The target was the FaeA-like protein from Enterobacterales.

Target sequence: MRDDNISNKIINTMISNQADRFALRTRIIADNVGITIHQARYYLEKLRKNNIVERTTKGRGRKITWLLNN

Starting antibody Fv, numbered sequentially along each chain: VH: EVQLVESGPALVKPTQTLTLTCSFSGFSLDTNGVGISWIRQPPGKALEWLALILTYFSYLYITYSSSLKTRLTISKDTSKSQVVLTMTNMDPVDTATYYCARSDSRRGGSGGGFDLWGRGTLVTVSS VL: QPVLTQPPSASGTPGQRVTISCSGSSSNIGWGDVSWYQQVPGTAPKLLIYGNSNRPSGVPDRFSGSKSATSASLAISGLQSEDEADYYCAAWDRSVPPQLVFGGGTKLTVL

Predicted starting complex, target first:
């Protein structure tokens, strides 16, 4: 699968899940897109470097979560 | 200055394809989370949402009414400031006023509410 | 799943307070924000309430919205003859993919 397709699916998943307001865990994004957590992390870090998403930590497990930037 | 205007045929025969254009001015669809929806209303009946198109950081997001998804296509042409809806296999039950409307789904926006509406265009489907 | 339930009609006399209910489910009102629209016959709908309880500029403060669990309510205080219109609630439903759903509408008569 091409990189552009995976990034597009990640962004669409995030929009569909209101990730402009509610941070999503990497696992949730990976499961909805149908990719591994490692693949999801890779593409999310690329999107973060381009300021499209931001990485946050939330909860007692300090799980990495992601928000869409405005 | 900020407005939406629907255009398209007033009369369509059954089985034909309807093409509607929403021309917008005074704002940009390149703004994250700002989108255009199509909503229809049969005479004397309730509003029905059909489709949404928006862009987030150059990524396109499109969603359709699940009951009508196989008949609908929404697209935009940013250079013409237009959003186009195509609906196939029209039937007399599709007779309605068709509206386009703007939303802003970001935090601090309209919460996905439609803050700007066109005046609507009546489409009659009749043999 | 599909449709938010509103009473088909409501009525009141000038000066009264009227409420219009909107009943949904955990997948729509319980998940997404509620908006309300006023439609005077023959005209396009107009946004009255967004984000459950916010009024856009130009909407009188006698219009108020609220949400609790899977239901929403529009209240109109100090009812006036020009409030006679159809009122619709709407919310995003978290179906896959998400859908916007409208209520069936409420015809408000001012007696």

All structures and outcomes here were computed, and none has been tested in the lab.

The first mutant combined H:Phe57 to Arg with L:Trp31 to Phe and was predicted to be strongly deleterious (H: and L: mark the antibody's heavy and light chains, and target residues have no prefix). In the parent, H:Phe57 in CDR-H2 lay against Ile52, Asn69 and Asn70, while L:Trp31 in CDR-L1 rested on Gln18. The mutant could not be placed reliably on the target. A charge beside Ile52 or a smaller ring on Gln18 could have been responsible.

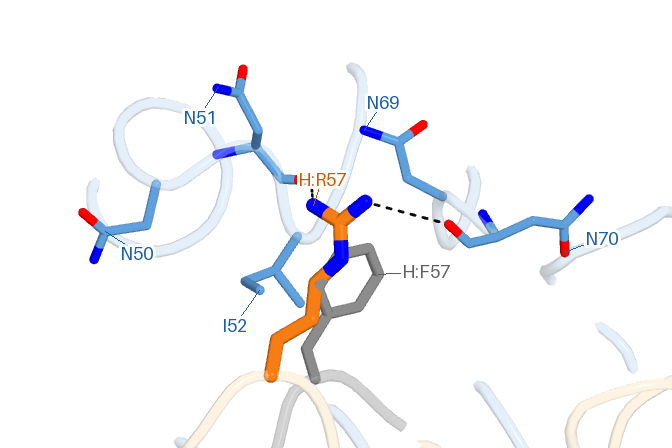
H:Phe57 to Arg near Ile52, Asn69 and Asn70, with the old side chain in gray, the new one in orange and target residues in blue. Throughout, dashed lines are the polar contacts of just the one model drawn; a bond that most other predictions lack is treated as absent in the text.

H:Arg107 to Asn, in CDR-H3, was predicted to be neutral. The arginine had leaned on Asp20 and hydrogen bonded to its backbone, whereas the shorter asparagine only grazed it. That contact apparently contributed little, and the parent was kept.

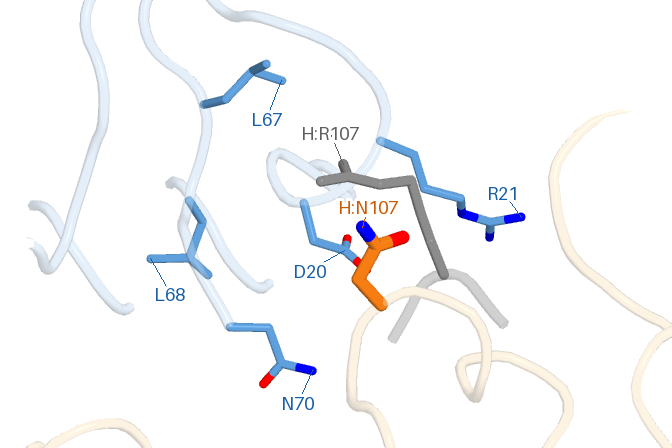
H:Arg107 to Asn near Asp20, Arg21 and Asn70.

With H:Tyr56 to Phe and H:Tyr61 to Phe, computed binding went down sharply. Both sat in CDR-H2, where H:Tyr56 had packed against Ile15 and Leu68, and H:Tyr61 had covered Asn12, Ile15 and Ser16 while hydrogen bonding to Ser16. No dependable pose remained. Only the hydroxyls had been removed, which suggested that at least one of them mattered.

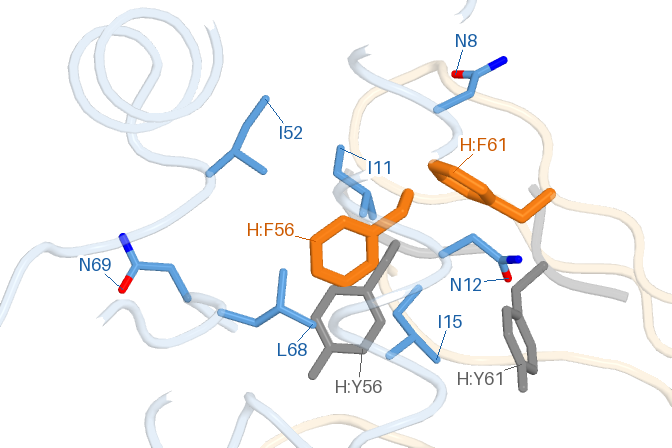
H:Tyr56 to Phe and H:Tyr61 to Phe around Asn12, Ile15 and Leu68.

Pairing H:Tyr56 to Leu with L:Asp33 to Arg was predicted to be highly damaging. Leucine offered Ile15 and Leu68 less surface than the ring had. L:Asp33, in CDR-L1, had formed a salt bridge with Arg21, so reversing its charge probably introduced repulsion. Either could explain why the model found no convincing complex.

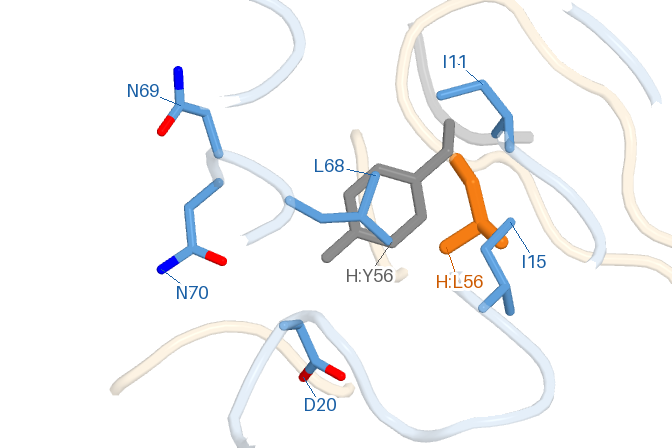
H:Tyr56 to Leu, overlaid on the parent's pose, near Ile15 and Leu68.

Predicted affinity fell steeply for H:Tyr59 to Thr plus H:Tyr61 to Arg. H:Tyr59, also in CDR-H2, had spread across Ser7, Asn8, Ile11 and Leu47, a helical patch with both polar and greasy parts. Threonine was probably too short to cover it, and arginine put a flexible, charged chain where a ring had met Ile15. The mutant's position on the target was uncertain.

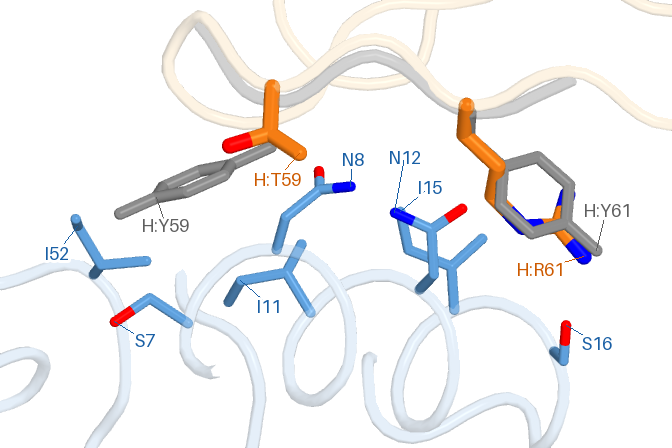
H:Tyr59 to Thr and H:Tyr61 to Arg, overlaid on the parent's pose, beside Asn8, Ile11, Ile15 and Ser16.

H:Tyr56 to His together with H:Tyr61 to Met was predicted to be severely deleterious. Histidine was a smaller, more polar partner for Ile15 and Leu68, and methionine could hardly replace the hydrogen bond to Ser16. With no trustworthy pose, these remained only possible reasons.

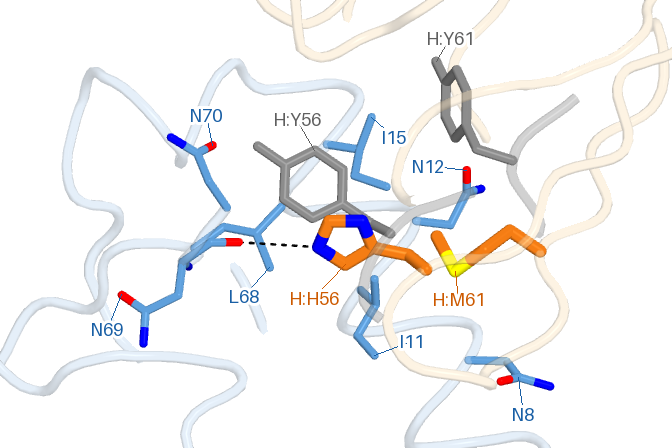
H:Tyr56 to His and H:Tyr61 to Met around Asn12, Ile15 and Leu68.

For H:Ser110 to Thr, in CDR-H3, computed binding went up. The serine had made no consistent contact, while the threonine hydrogen bonded to the backbone of Ile15. Both carry a hydroxyl, so threonine's branching may have helped hold the residue in a useful orientation. This mutant became the parent.

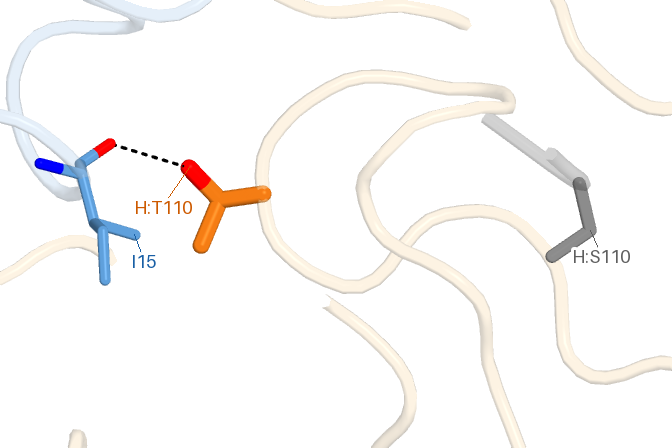
H:Ser110 to Thr beside Ile15, with the old binder overlaid on the new pose.

H:Tyr59 to Phe with H:Leu60 to Gly was predicted to be very damaging. In the parent, the backbone of H:Leu60 hydrogen bonded to Asn8 and Asn12, next to the patch covered by H:Tyr59. Glycine could in principle make the same bonds, but it may have loosened CDR-H2, and the missing tyrosine hydroxyl may also have counted. The mutant had no well-defined binding mode.

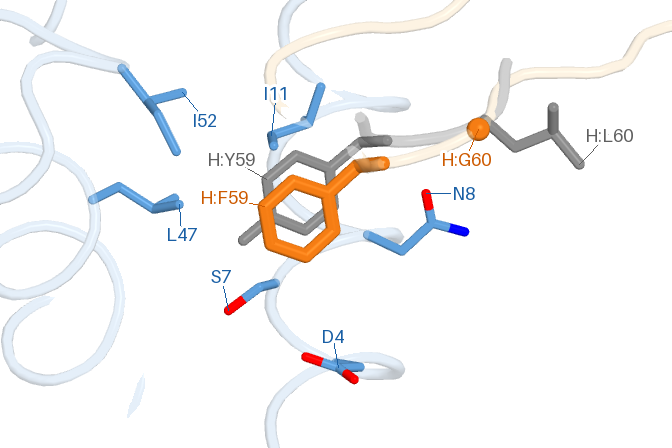
H:Tyr59 to Phe and H:Leu60 to Gly near Ser7, Asn8, Ile11 and Leu47.

H:Phe57 to Tyr was predicted to be tolerated, with essentially no change. The ring stayed against Ile52 and Asn69, and the tyrosine added hydrogen bonds to the backbones of Asn51 and Asn69. Those may merely have replaced bonds to water. The parent stayed as it was.

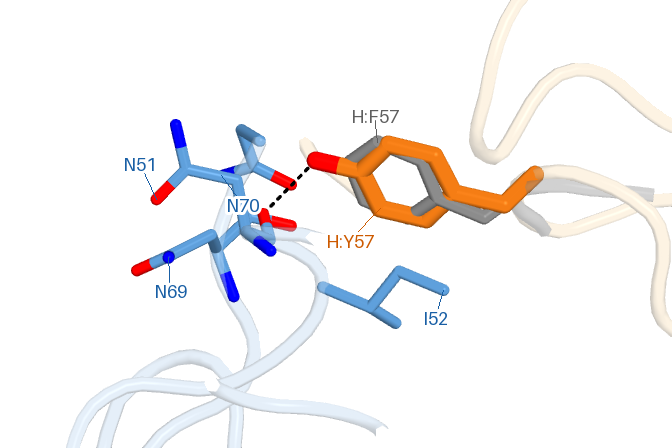
H:Phe57 to Tyr beside Asn51, Ile52 and Asn69.

Combining H:Tyr61 to His with L:Pro98 to Gln made predicted affinity fall a long way. The histidine still lay on Asn12 and Ile15 and hydrogen bonded to Asn12, but it had lost Ser16 entirely. In CDR-L3, the glutamine touched Ser16 as the proline had. Elsewhere, H:Arg107 gained hydrogen bonds with Asp20 and Asn70, L:Trp31 reached Asn17, and H:Arg106 left Asn70. The histidine's shorter reach or the loss of proline's rigidity may have outweighed the gains.

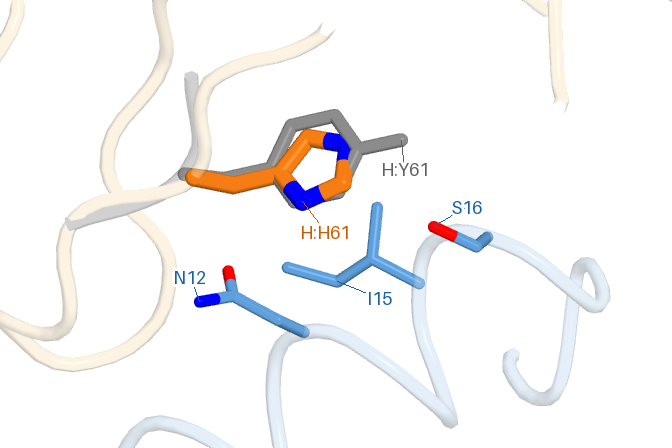
H:Tyr61 to His beside Asn12, Ile15 and Ser16.

The mutant carrying H:Tyr59 to His and L:Asp33 to Glu was predicted to be strongly deleterious. Histidine offered Ile11 and Leu47 less hydrophobic surface, while glutamate kept the charge but may have been too long for the salt bridge with Arg21. No reliable complex emerged to distinguish these explanations.

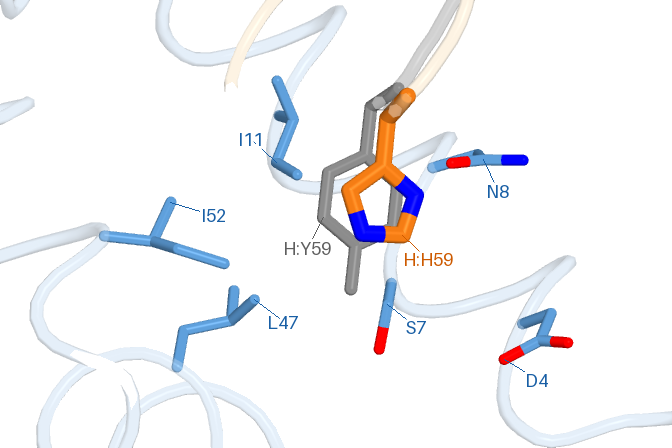
H:Tyr59 to His near Ser7, Asn8, Ile11 and Leu47.

Computed binding dropped heavily with H:Tyr59 to Arg and H:Leu60 to Val, and the pose became uncertain. Arginine had length but lacked a broad nonpolar ring for Ile11 and Leu47. Valine, branching close to the main chain, might have disturbed the backbone bonds to Asn8 and Asn12.

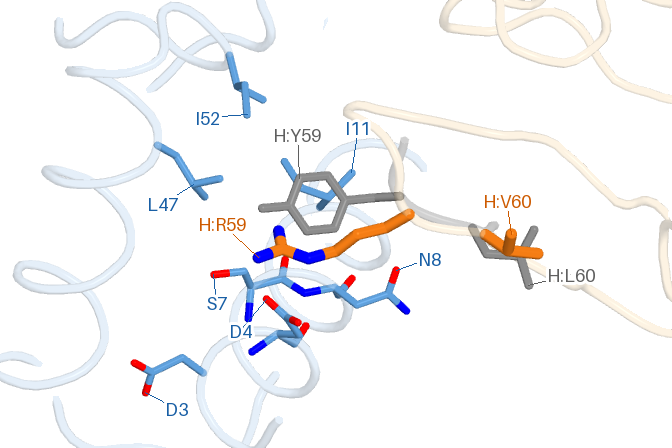
H:Tyr59 to Arg and H:Leu60 to Val, overlaid on the parent's pose, near Asn8, Ile11 and Leu47.

H:Tyr59 to Ser alongside L:Asp33 to Tyr was predicted to be highly damaging. Serine would have left most of the patch around Ile11 uncovered, and tyrosine had no negative charge to offer Arg21. The model did not settle on a pose.

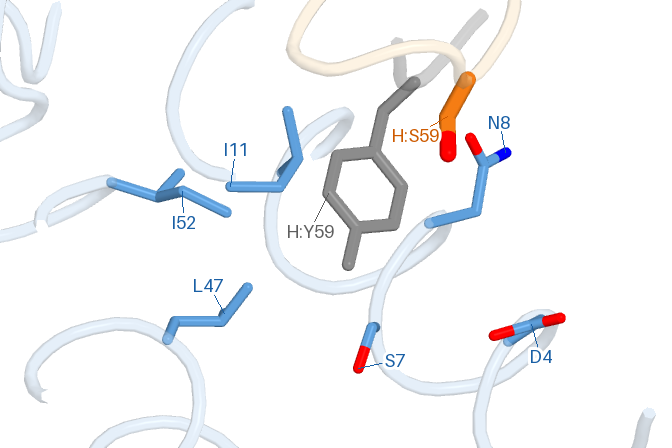
H:Tyr59 to Ser, overlaid on the parent's pose, near Ser7, Ile11 and Leu47.

H:Gly33 to Trp with H:Arg106 to Leu was predicted to be beneficial. The glycine, in CDR-H1, had made no lasting contact, but the tryptophan packed against Ile15, Asp20 and Leu68 and hydrogen bonded to the backbone of Asn69. In CDR-H3, the leucine gave up the arginine's contact with Asn70. H:Tyr56 traded Ile15 for Ile52, also bonding to its backbone, H:Tyr59 reached Ile52, and H:Phe57 lost Asn69. The indole, with its broad face and hydrogen bond donor, seemed well suited to this site, although it was never tried alone. Both mutations were carried forward.

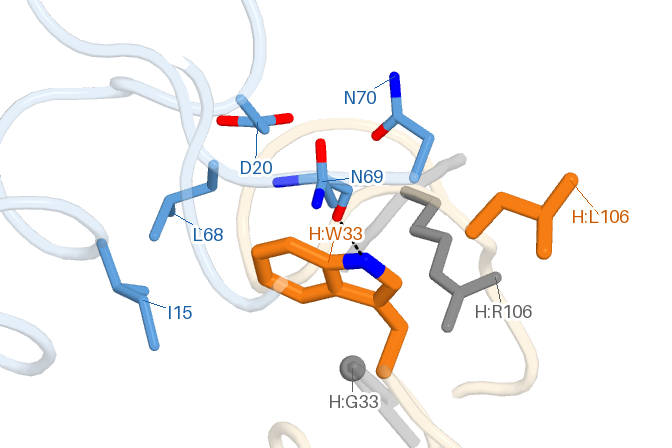
H:Gly33 to Trp and H:Arg106 to Leu around Ile15, Asp20, Leu68, Asn69 and Asn70.

On the new parent, H:Tyr59 to Thr alone made predicted affinity fall drastically. The tyrosine had been covering Ser7, Asn8, Ile11, Leu47 and Ile52, and without it no credible pose was found. This isolated the position and suggested that a short side chain could not stand in for the ring.

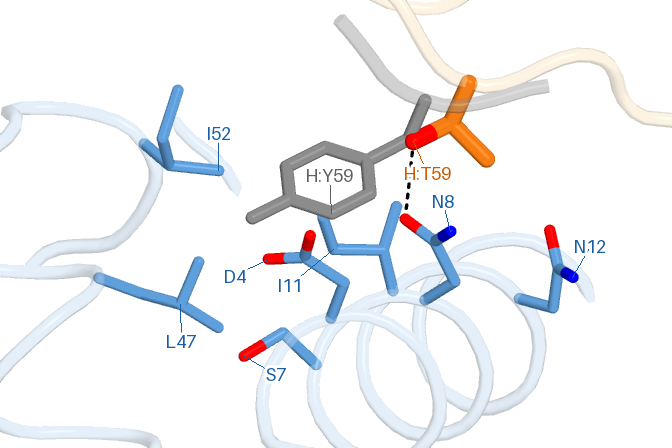
H:Tyr59 to Thr near Asn8, Ile11, Leu47 and Ile52.

H:Tyr59 to Gly was also predicted to be severely deleterious. It removed the side chain from that same patch altogether, and the complex was again poorly defined, consistent with the tyrosine acting as an anchor.

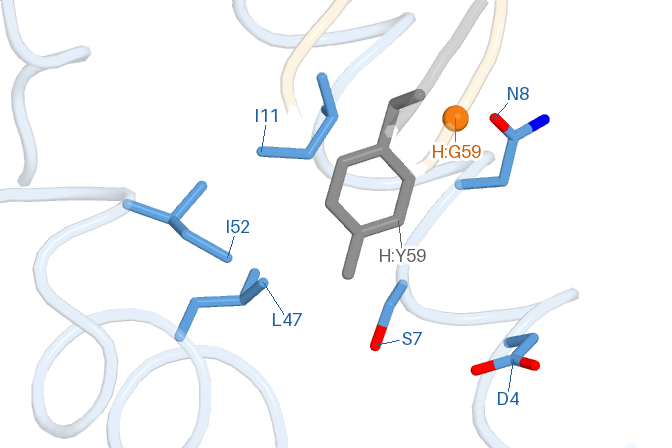
H:Tyr59 to Gly, overlaid on the parent's pose, near Ile11, Leu47 and Ile52.

H:Phe57 to Tyr with H:Leu106 to Arg was predicted to be advantageous. The phenylalanine had touched only Ile52, and the tyrosine kept that contact while hydrogen bonding to Asn69 and the backbone of Asn51. Unlike the leucine, the restored arginine brushed Asn70, and the backbones of H:Ser105 and H:Arg107 gained hydrogen bonds to that residue. Since the tyrosine had been neutral on an earlier parent, the gain could have come from the arginine, the changed surroundings or the combination. Both mutations were kept.

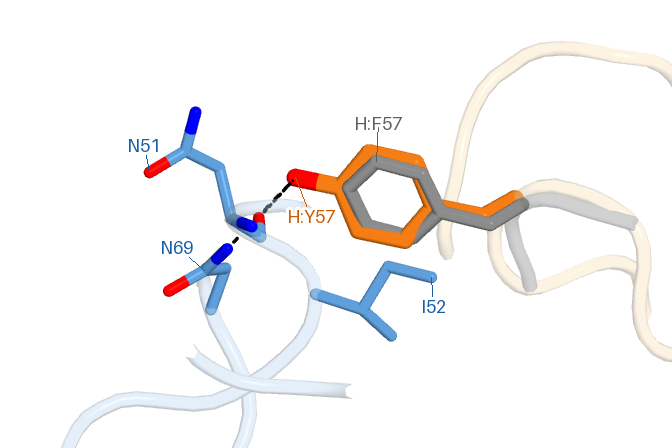
H:Phe57 to Tyr beside Asn51, Ile52 and Asn69.

That mutant was the best overall, with a confidently modelled interface and predicted binding far above the start. Its net mutations were H:Gly33 to Trp, H:Phe57 to Tyr and H:Ser110 to Thr.

Final sequence: VH: EVQLVESGPALVKPTQTLTLTCSFSGFSLDTNWVGISWIRQPPGKALEWLALILTYYSYLYITYSSSLKTRLTISKDTSKSQVVLTMTNMDPVDTATYYCARSDSRRGGTGGGFDLWGRGTLVTVSS VL: QPVLTQPPSASGTPGQRVTISCSGSSSNIGWGDVSWYQQVPGTAPKLLIYGNSNRPSGVPDRFSGSKSATSASLAISGLQSEDEADYYCAAWDRSVPPQLVFGGGTKLTVL

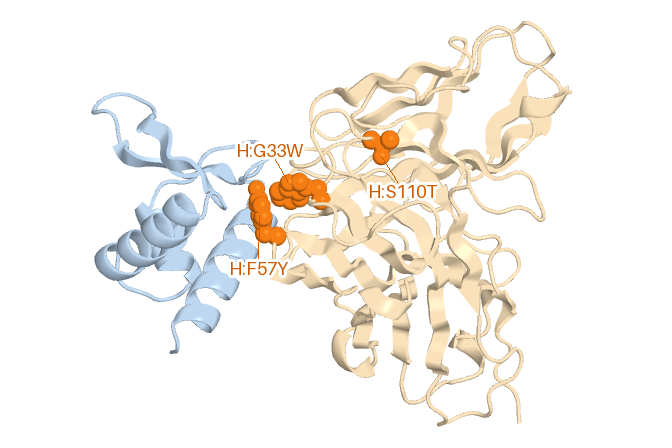
The final complex, with the target in pale blue, the binder in pale orange and side chains that differ from the start as orange spheres.

For this target, the predictions favored large aromatic side chains that could also hydrogen bond. H:Tyr59, over Ser7, Asn8, Ile11, Leu47 and Ile52, was the best-supported anchor. Around it, they favored H:Tyr56 against Ile11, Ile52 and Leu68, H:Tyr61 reaching Ser16, H:Trp33 over Ile15 and Leu68, and H:Tyr57 against Ile52 with bonds to Asn51 and Asn69. The best design also kept the backbone bond from H:Leu60 to Asn12, the acidic L:Asp33 opposite Arg21, L:Trp31 on Gln18 and L:Pro98 on Ser16, though none of these was probed alone. In CDR-H3, H:Thr110 was preferred to serine even though its contact with Ile15 did not persist in the final model, and H:Arg107 appeared replaceable in the starting design.

The predictions argued most clearly against shrinking H:Tyr59. Every mutant that replaced H:Tyr56, H:Tyr61 or L:Asp33 also fared far worse, even with conservative substitutions, but always in pairs of mutations. The favored approach was to leave that core intact and add packing and backbone hydrogen bonds around it.